Researcher: The target is the nucleoid-associated protein Lsr2 from Gordonia.

Target sequence: MATKKIVRFVDDLDGSELDEAVTVVFGLNGKQYEFDTSPAHAKEFAQSLQKYLAVSRVANGSGNERPSKRAHPRTQAIRAWARENGYEISNRGRISSEIVAAFEAAV

Starting minibinder: SLNLWVAMLRRDPDDPNYLILLVIVVDGDIIEDGRPKMVVLERRIPADDPEAFERVADQFVDRMRREGISEDLIDEVAEELDFQLRQMKRALQ

Co-folded model of the target and the binder:
């Protein structure tokens, strides 16, 4: 006769009781998250992530992409003006205060 | 940009004396063939050998650096792997 010590977890995905849990830990843009799930669900999560990323394209780096909804209209106008006026400016990130000041002085 | 990583440690379903460490790292600041850079570790590690776990983790940190993964992202992953190593050692005590 075997004495069994039972430690029970709840699957965070569907609320079911687990005899064995895997803690999936992930970081997204500098914040860390975790959830407990079954070994099967953890494997499915990892496989799905790899599968979908392997077929995806970067949305903000393609000339065929929709305009980014995160783009502020003023920021887009400043970038367009800066390029037309010979300033070296990236397609993303912060616009330097020098360029913003030059834009504002020109209007 | 999207900076994403996933880490999990699960029992090998075919041999309970082994664990399977899976780490997926996505650095959205690096684009290769139109896709964000992804580095994947999947290693089978004896469940009673934390020194083997540590060697695998150190090798993966070195690999991430060689592939140009950002240091902030490497630090986050390394901290999680250090935590898992401590949990593994605690379970063997």
């Amino acid at each position: 006769m075997a004495t069994k010590k039972i430690v029970r977890f709840v699957d965070d995905l569907d609320g079911s009781e687990l005899d064995e849990a895997v803690t999936v830990v992930f970081g997204l843009n500098g914040k860390q998250y975790e959830f407990d799930t079954s070994p099967a669900h953890a494997k499915e999560f990892a496989q799905s992530l790899q599968k979908y990323l392997a077929v995806s394209r970067v949305a903000n780096g393609s000339g065929n992409e929709r305009p980014s909804k995160r783009a502020h209209p003023r920021t887009q106008a400043i970038r367009a003006w800066a390029r037309e006026n010979g300033y070296e400016i990236s397609n993303r990130g912060r616009i330097s205060s020098e360029i913003v000041a030059a834009f504002e002085a020109a209007v | 940009s999207l900076n994403l990583w996933v880490a999990m440690l699960r029992r090998d379903p075919d041999d309970p004396n082994y664990l399977i460490l899976l780490v997926i790292v996505v650095d959205g600041d690096i684009i290769e063939d139109g896709r964000p850079k992804m580095v994947v570790l999947e290693r089978r590690i004896p469940a009673d050998d934390p020194e083997a776990f540590e060697r695998v983790a150190d090798q993966f940190v070195d690999r991430m650096r060689r592939e140009g993964i950002s240091e902030d992202l490497i630090d986050e992953v390394a901290e999680e792997l250090d935590f898992q190593l401590r949990q593994m050692k605690r379970a063997l005590q």

Modeller: Every structure and binding effect here is computed rather than measured.

Researcher: The first step gives the binder isoleucine in place of Val6, aspartate in place of Ile31 and histidine in place of Arg35. What's the effect on binding?

Modeller: Negative, by prediction. In the starting design, Val6 rests against target Phe26 and Phe45, Ile31 meets target Val58, and Arg35 hydrogen-bonds to the target backbone at Ala54 and Ser56. The variant has no reliable bound structure, so the cause stays open.

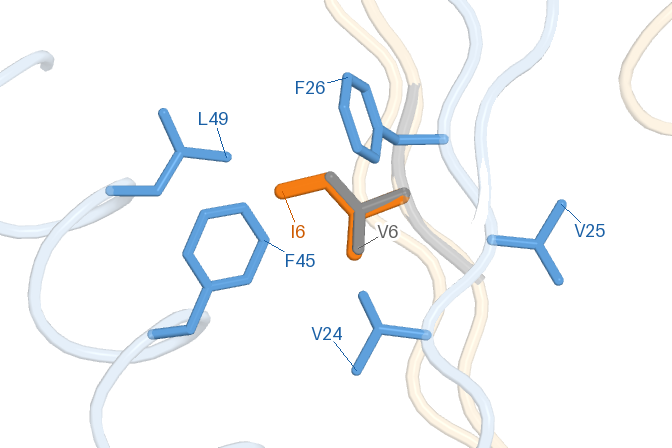
Isoleucine in place of Val6, overlaid on the earlier pose, with the old side chain gray, the new one orange and target Phe26, Phe45 and Leu49 blue. These views use one predicted model apiece and draw its polar contacts as dashes; some don't hold up in repeat predictions, and the text doesn't count them.

Researcher: I need a binder at least as good as the start. Do glutamate in place of Ser1, aspartate in place of Leu4 and methionine in place of Val26 clear that bar?

Modeller: No, predicted binding falls short. Ser1 and Val26 only graze the target, while Leu4 nestles against its Leu28 and Leu49. Burying a charge there is plausibly costly, though the variant cannot be placed with confidence.

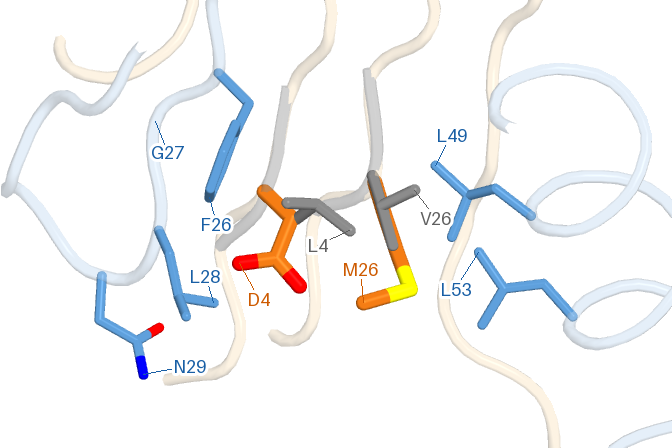
Aspartate in place of Leu4 and methionine in place of Val26, overlaid near target Leu28, Leu49 and Leu53.

Researcher: Do leucine in place of Arg35, alanine in place of Val40 and arginine in place of Glu76 improve complementarity?

Modeller: No, modelled binding worsens. The pose is uncertain, but leucine cannot make arginine's side-chain hydrogen bonds, and alanine offers less surface to target Gln50 than Val40 does. Either might contribute.

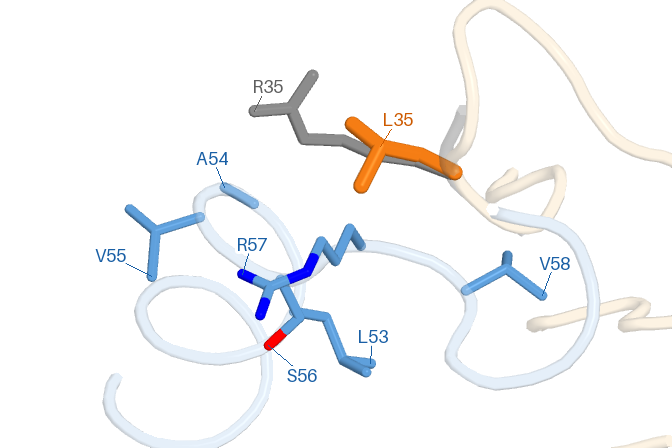
Leucine in place of Arg35, overlaid near target Ala54 and Ser56.

Researcher: True or false: with tyrosine in place of Leu4, asparagine in place of Arg11 and asparagine in place of Met38, the binder holds less tightly.

Modeller: True, as predicted, and no dependable pose emerges. Tyrosine may crowd Leu4's site, and polar asparagine may be a poor substitute for Met38 against target Leu53.

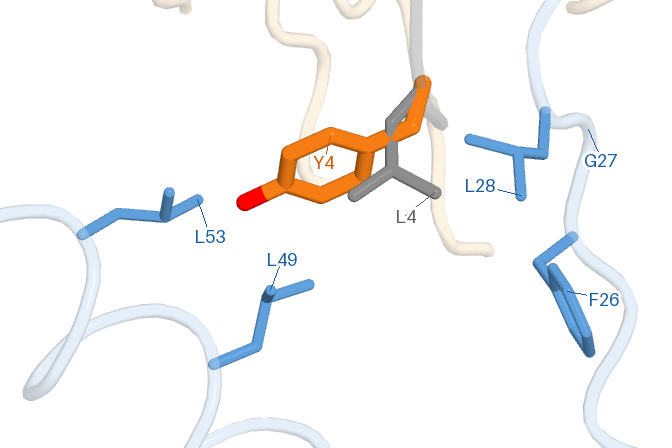
Tyrosine in place of Leu4, overlaid near target Leu28 and Leu49.

Researcher: What's the effect of valine in place of Trp5, methionine in place of Ile31 and tyrosine in place of Val40?

Modeller: Negative in the prediction, so the start is kept. Trp5, on the binder's first strand, spreads over target Val25, Phe26, Gly27 and Gln32. Valine probably covers less, but there is no trustworthy structure to confirm that.

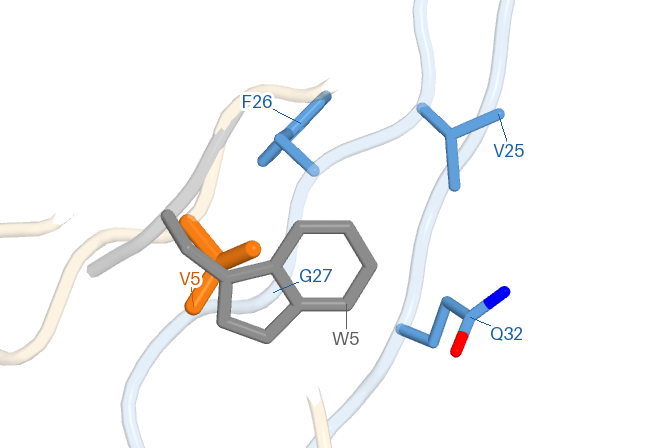
Valine in place of Trp5, overlaid near target Val25, Gly27 and Gln32.

Researcher: Do phenylalanine in place of Met8, valine in place of Ile31 and isoleucine in place of Arg35 at least match the start?

Modeller: Yes, and predicted binding far surpasses it, making this the best design so far. Phe8 keeps methionine's contacts with target Val24 and Ala42 and adds Val22 and Ala46, suggesting that the ring better fills the space between the target's strand and helix. Val31 still meets target Val58, while Ile35 trades hydrogen bonds for packing against target Ala54 and Val55. The binder also moves, so no single mutation earns the credit.

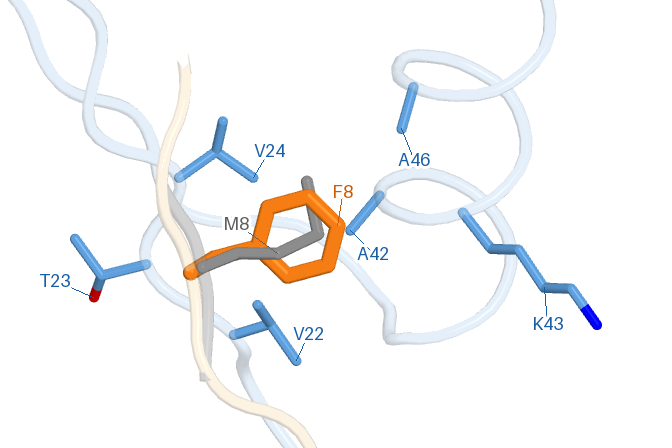
Phenylalanine in place of Met8, in the new pose among target Val22, Val24, Ala42 and Ala46.

Researcher: Building on that, do arginine in place of Ile35, glycine in place of Arg43 and phenylalanine in place of Gln84 improve complementarity?

Modeller: No, computed binding is about the same, so they are not kept. Arg35 regains a hydrogen bond to the backbone of target Ala54, Phe84 reaches target Val25, and position 43 makes no lasting contact. Binder Leu22 leaves target Ala46, so gains and losses may cancel.

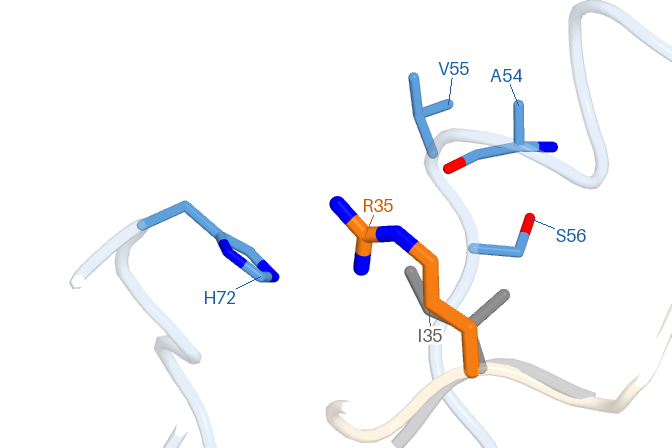
Arginine in place of Ile35, in the new pose beside target Ala54 and Val55.

Researcher: True or false: methionine in place of Leu4, tryptophan in place of Asp72 and asparagine in place of Lys89 weaken binding.

Modeller: True, by a large predicted margin. Met4 keeps leucine's partners and adds target Phe26, while the other two make little or no contact. However, binder Ile35 loses target Val55, and binder Glu80 loses its hydrogen bond to target Gln32, which may outweigh the added packing.

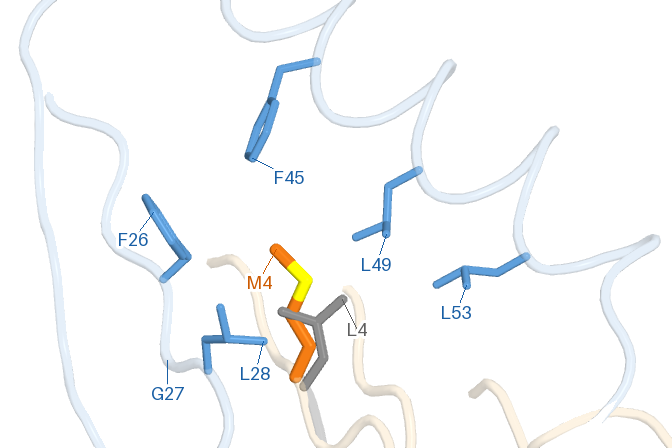
Methionine in place of Leu4, near target Phe26, Leu28 and Leu49.

Researcher: What's the effect of histidine in place of Gly34, tryptophan in place of Ser70 and tyrosine in place of Glu76?

Modeller: Negative, and strongly so in the prediction. His34 preserves the backbone hydrogen bond with target Val58, Trp70 gains target Arg66 and Pro67, and Tyr76 settles on target Gly30. Yet the same Ile35 and Glu80 contacts vanish again, so the new bulk may come at their expense.

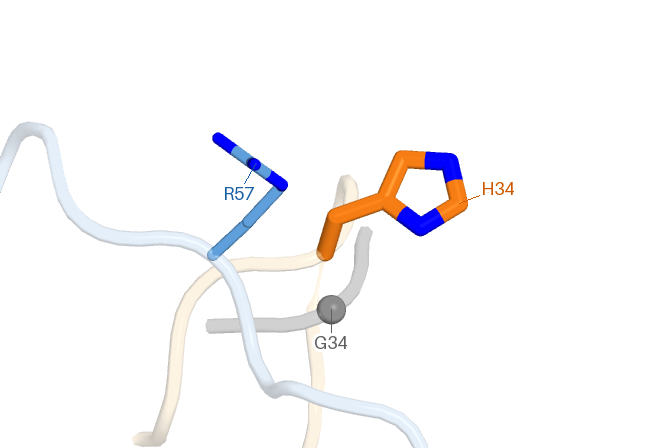
Histidine in place of Gly34, beside target Arg57.

Researcher: Take isoleucine in place of Leu2, valine in place of Asn3, asparagine in place of Asp72 and phenylalanine in place of Leu73. Does that measure up to the best design so far?

Modeller: No, it is predicted to fall far short, with no credible pose. Before the change, Leu2 touches target Leu53, and Asn3 pairs its backbone with target Asn29. Disturbing that end of the strand pairing is one possible cause.

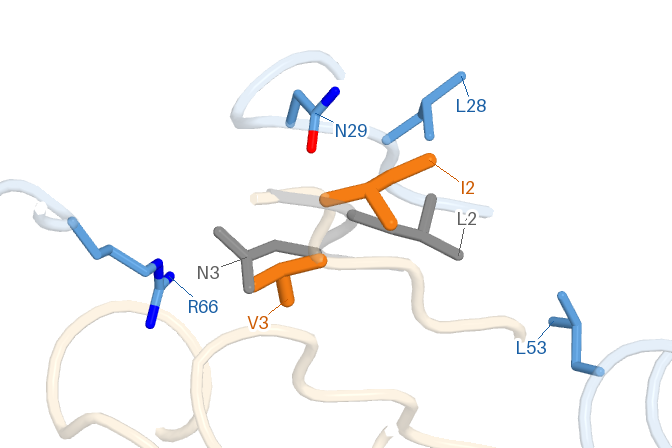
Valine in place of Asn3 and isoleucine in place of Leu2, overlaid near target Asn29 and Leu53.

Researcher: Is the fit improved by valine in place of Ser70, phenylalanine in place of Leu73, isoleucine in place of Ala78 and methionine in place of Lys89?

Modeller: No, expected binding worsens greatly, and the bound arrangement is unresolved. These positions lie in or just before the binder's second helix, and none steadily touches the target beforehand, so contacts don't explain it.

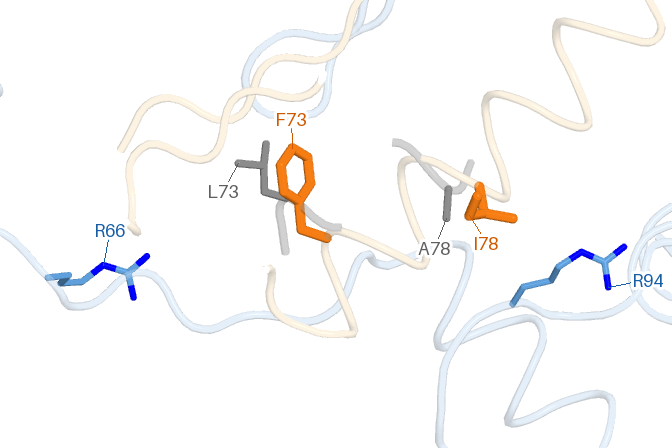
Isoleucine in place of Ala78 and phenylalanine in place of Leu73, with target Arg66 and Arg94.

Researcher: True or false: binding weakens with isoleucine in place of Leu2, tyrosine in place of Leu22, leucine in place of Asp58 and proline in place of Glu71.

Modeller: True, modelled binding is far weaker. Positions 2 and 22 give up packing against target Leu53 and Ala46, and binder Ile35 comes away from target Ala54 and Val55. Positions 58 and 71 have no steady partner either way, so lost nonpolar packing is a reasonable suspect.

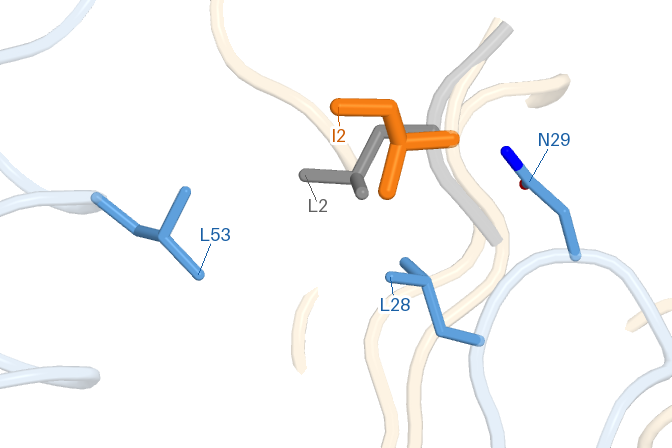
Isoleucine in place of Leu2, with target Leu28, Asn29 and Leu53.

Researcher: What's the effect of methionine in place of Arg10, leucine in place of Ile30 and arginine in place of Ile35?

Modeller: Positive, by prediction, and all three carry forward. Arg10 sits near target Lys43, a like charge, whereas neutral Met10 lies against target Val22 and Pro39, plausibly swapping repulsion for packing. Arg35 also hydrogen-bonds to the backbone of target Ala54, and binder Ile24 regains target Leu49, so the gain may be shared. Leu30 makes no steady contact.

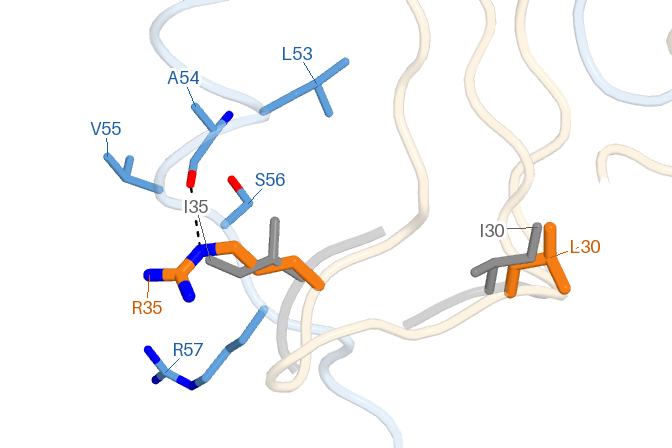
Arginine in place of Ile35 and leucine in place of Ile30, with target Ala54, Val55 and Ser56.

Researcher: Do methionine in place of Leu4, serine in place of Trp5, asparagine in place of Arg11 and isoleucine in place of Pro36 clear that new bar?

Modeller: No, computed binding falls short. Ser5 keeps the backbone pairing with target Gly27 but lacks tryptophan's broad coverage, and Met4 loses target Leu28. A new hydrogen bond to target Glu20 and salt bridges to target Arg92 apparently don't compensate.

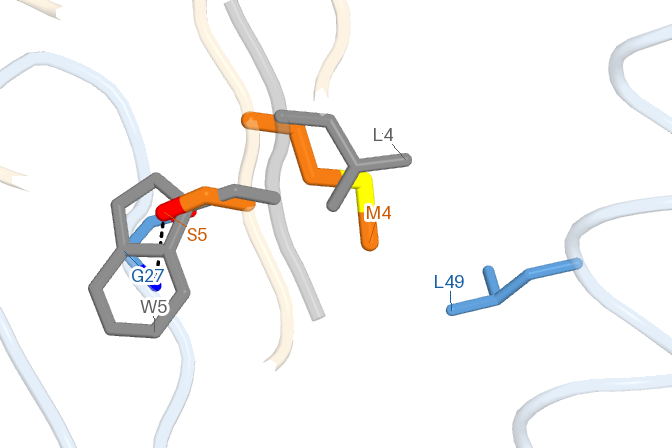
Serine in place of Trp5 and methionine in place of Leu4, in the new pose by target Gly27 and Leu49.

Researcher: Does complementarity improve with valine in place of Leu4, serine in place of Ala57, aspartate in place of Ser70 and methionine in place of Gln87?

Modeller: No, predicted binding worsens. Val4 reaches target Leu28 but no longer Leu49, and binder Met10 slips off target Val22. The other three make no lasting contact, so valine's shorter reach may be responsible.

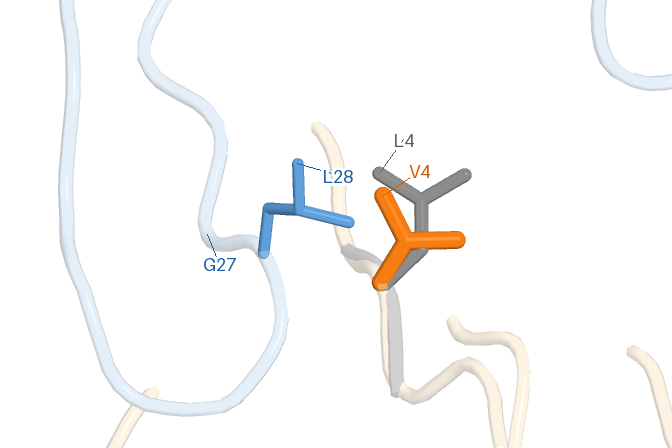
Valine in place of Leu4, in the new pose by target Gly27 and Leu28.

Researcher: True or false: methionine in place of Leu2, glycine in place of Arg43, arginine in place of Glu79 and phenylalanine in place of Gln84 loosen binding.

Modeller: False; it is predicted to tighten, and this becomes the best design so far. Phe84 gains target Val25, and as the pose adjusts, binder Asp58 forms a salt bridge with target Arg92 while binder Val61 meets target Asn91 and Arg92. Met2 only brushes the target, Gly43 has no steady partner, and Arg79 sits near a like charge, target Arg94. Gly43 and Phe84 also appear in the earlier neutral step, so neither is clearly the cause.

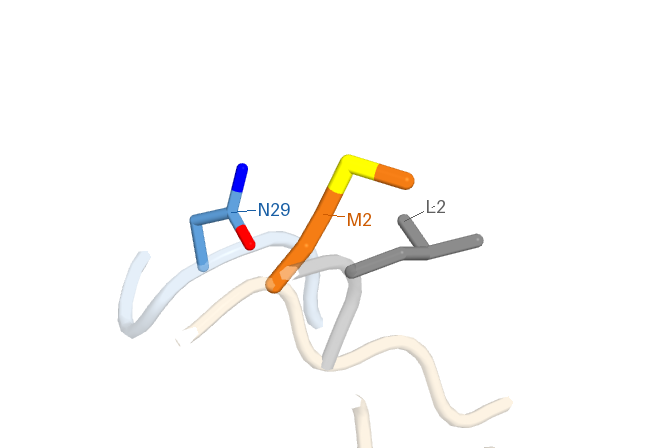
Methionine in place of Leu2, in the new pose near target Asn29.

Researcher: What's the effect of tyrosine in place of Arg11, histidine in place of Glu71 and aspartate in place of Ala78?

Modeller: Negative, as modelled. In the best design so far, Glu71 lies against target His72 and Thr75 and forms a salt bridge with target Arg79, while Ala78 touches target Arg92. Those contacts disappear, along with the ones just gained by Asp58 and Val61. Tyr11's closer contact with target Glu20 seems insufficient in return.

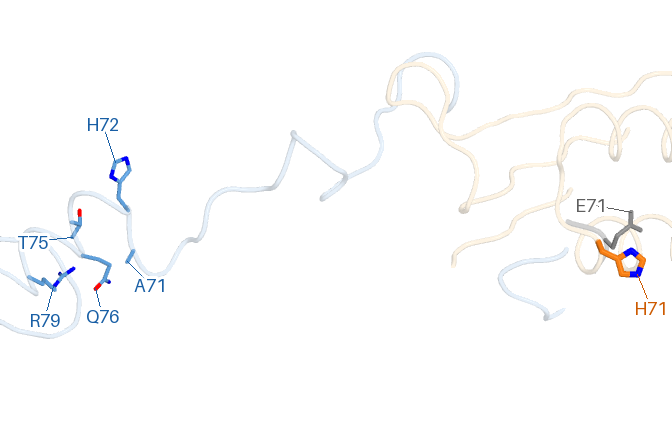
Histidine in place of Glu71, with target His72, Thr75 and Arg79.

Researcher: Is the binder at least as good with tyrosine in place of Leu4, tyrosine in place of Phe8 and methionine in place of Asp82?

Modeller: No, predicted binding falls far short. Tyrosines would bring hydroxyls into two nonpolar sites, and methionine cannot keep Asp82's salt bridge with target Arg92. Without a reliable pose, these remain inferences.

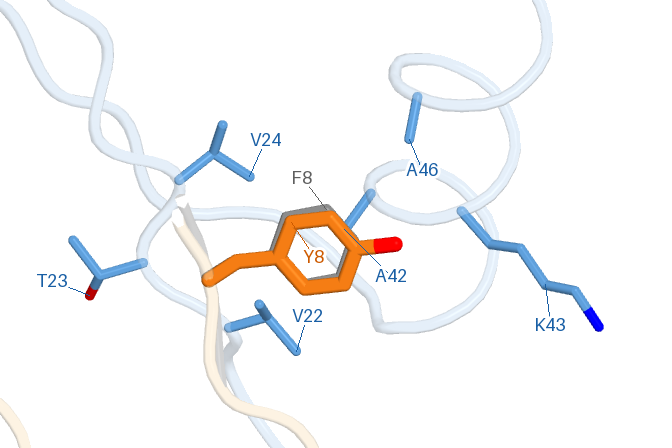
Tyrosine in place of Phe8, overlaid among target Val22, Val24, Ala42 and Ala46.

Researcher: Do phenylalanine in place of Trp5, arginine in place of Val31, histidine in place of Arg65 and tryptophan in place of Glu80 improve the fit?

Modeller: No, computed binding worsens. Positions 5, 31 and 80 keep their partners, so their contacts explain little. His65 escapes the like charges near Arg65, but both it and binder Asp62 lose hydrogen bonds to target Asn91, which may matter more.

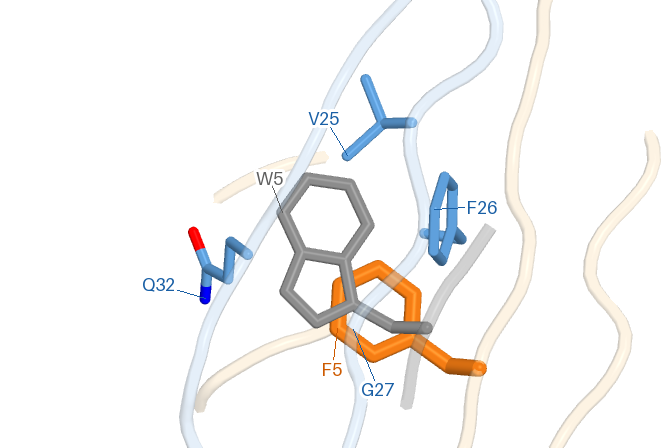
Phenylalanine in place of Trp5, against target Val25, Phe26, Gly27 and Gln32.

Researcher: Which design is best overall?

Modeller: The one carrying Met2, Phe8, Met10, Leu30, Val31, Gly43, Arg79 and Phe84, with Arg35 restored. It is predicted to bind far better than the start, through a confidently modelled interface.

Its sequence: SMNLWVAFLMRDPDDPNYLILLVIVVDGDLVEDGRPKMVVLEGRIPADDPEAFERVADQFVDRMRREGISEDLIDEVARELDFFLRQMKRALQ

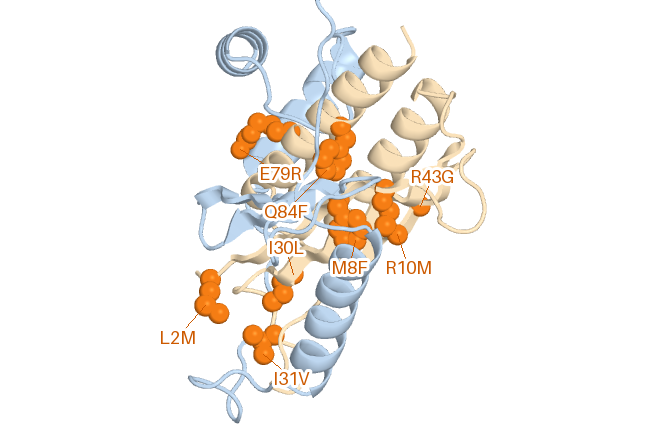
The whole final complex, with the target pale blue, the binder pale orange and side chains that differ from the start as orange spheres.

Researcher: What does this target want from a binder?

Modeller: The predictions favor a strand whose residues 3, 5 and 7 pair with the backbone of target Asn29, Gly27 and Val25. That strand carries nonpolar side chains: Leu4 against target Leu28 and Leu49, broad Trp5 over the target's strand, Val6 against target Phe26 and Phe45, Phe8 between strand and helix, and uncharged Met10 by target Val22 and Pro39.

Binder Ile24, Met38 and Val40 add nonpolar packing along that helix, while Gly34 and Arg35 hydrogen-bond to the target backbone just beyond, though isoleucine also serves at 35. On the binder's helices, the favored design offers acidic Asp58 and Asp82 to target Arg92, Glu71 to target Arg79, and hydrogen bonds to target Asn91 and Gln32.

The predictions argue against replacing Leu4, shrinking Trp5, putting polar groups in the nonpolar sites, or adding bulk at the cost of existing contacts. Since every step combines mutations, each single-position preference remains an inference.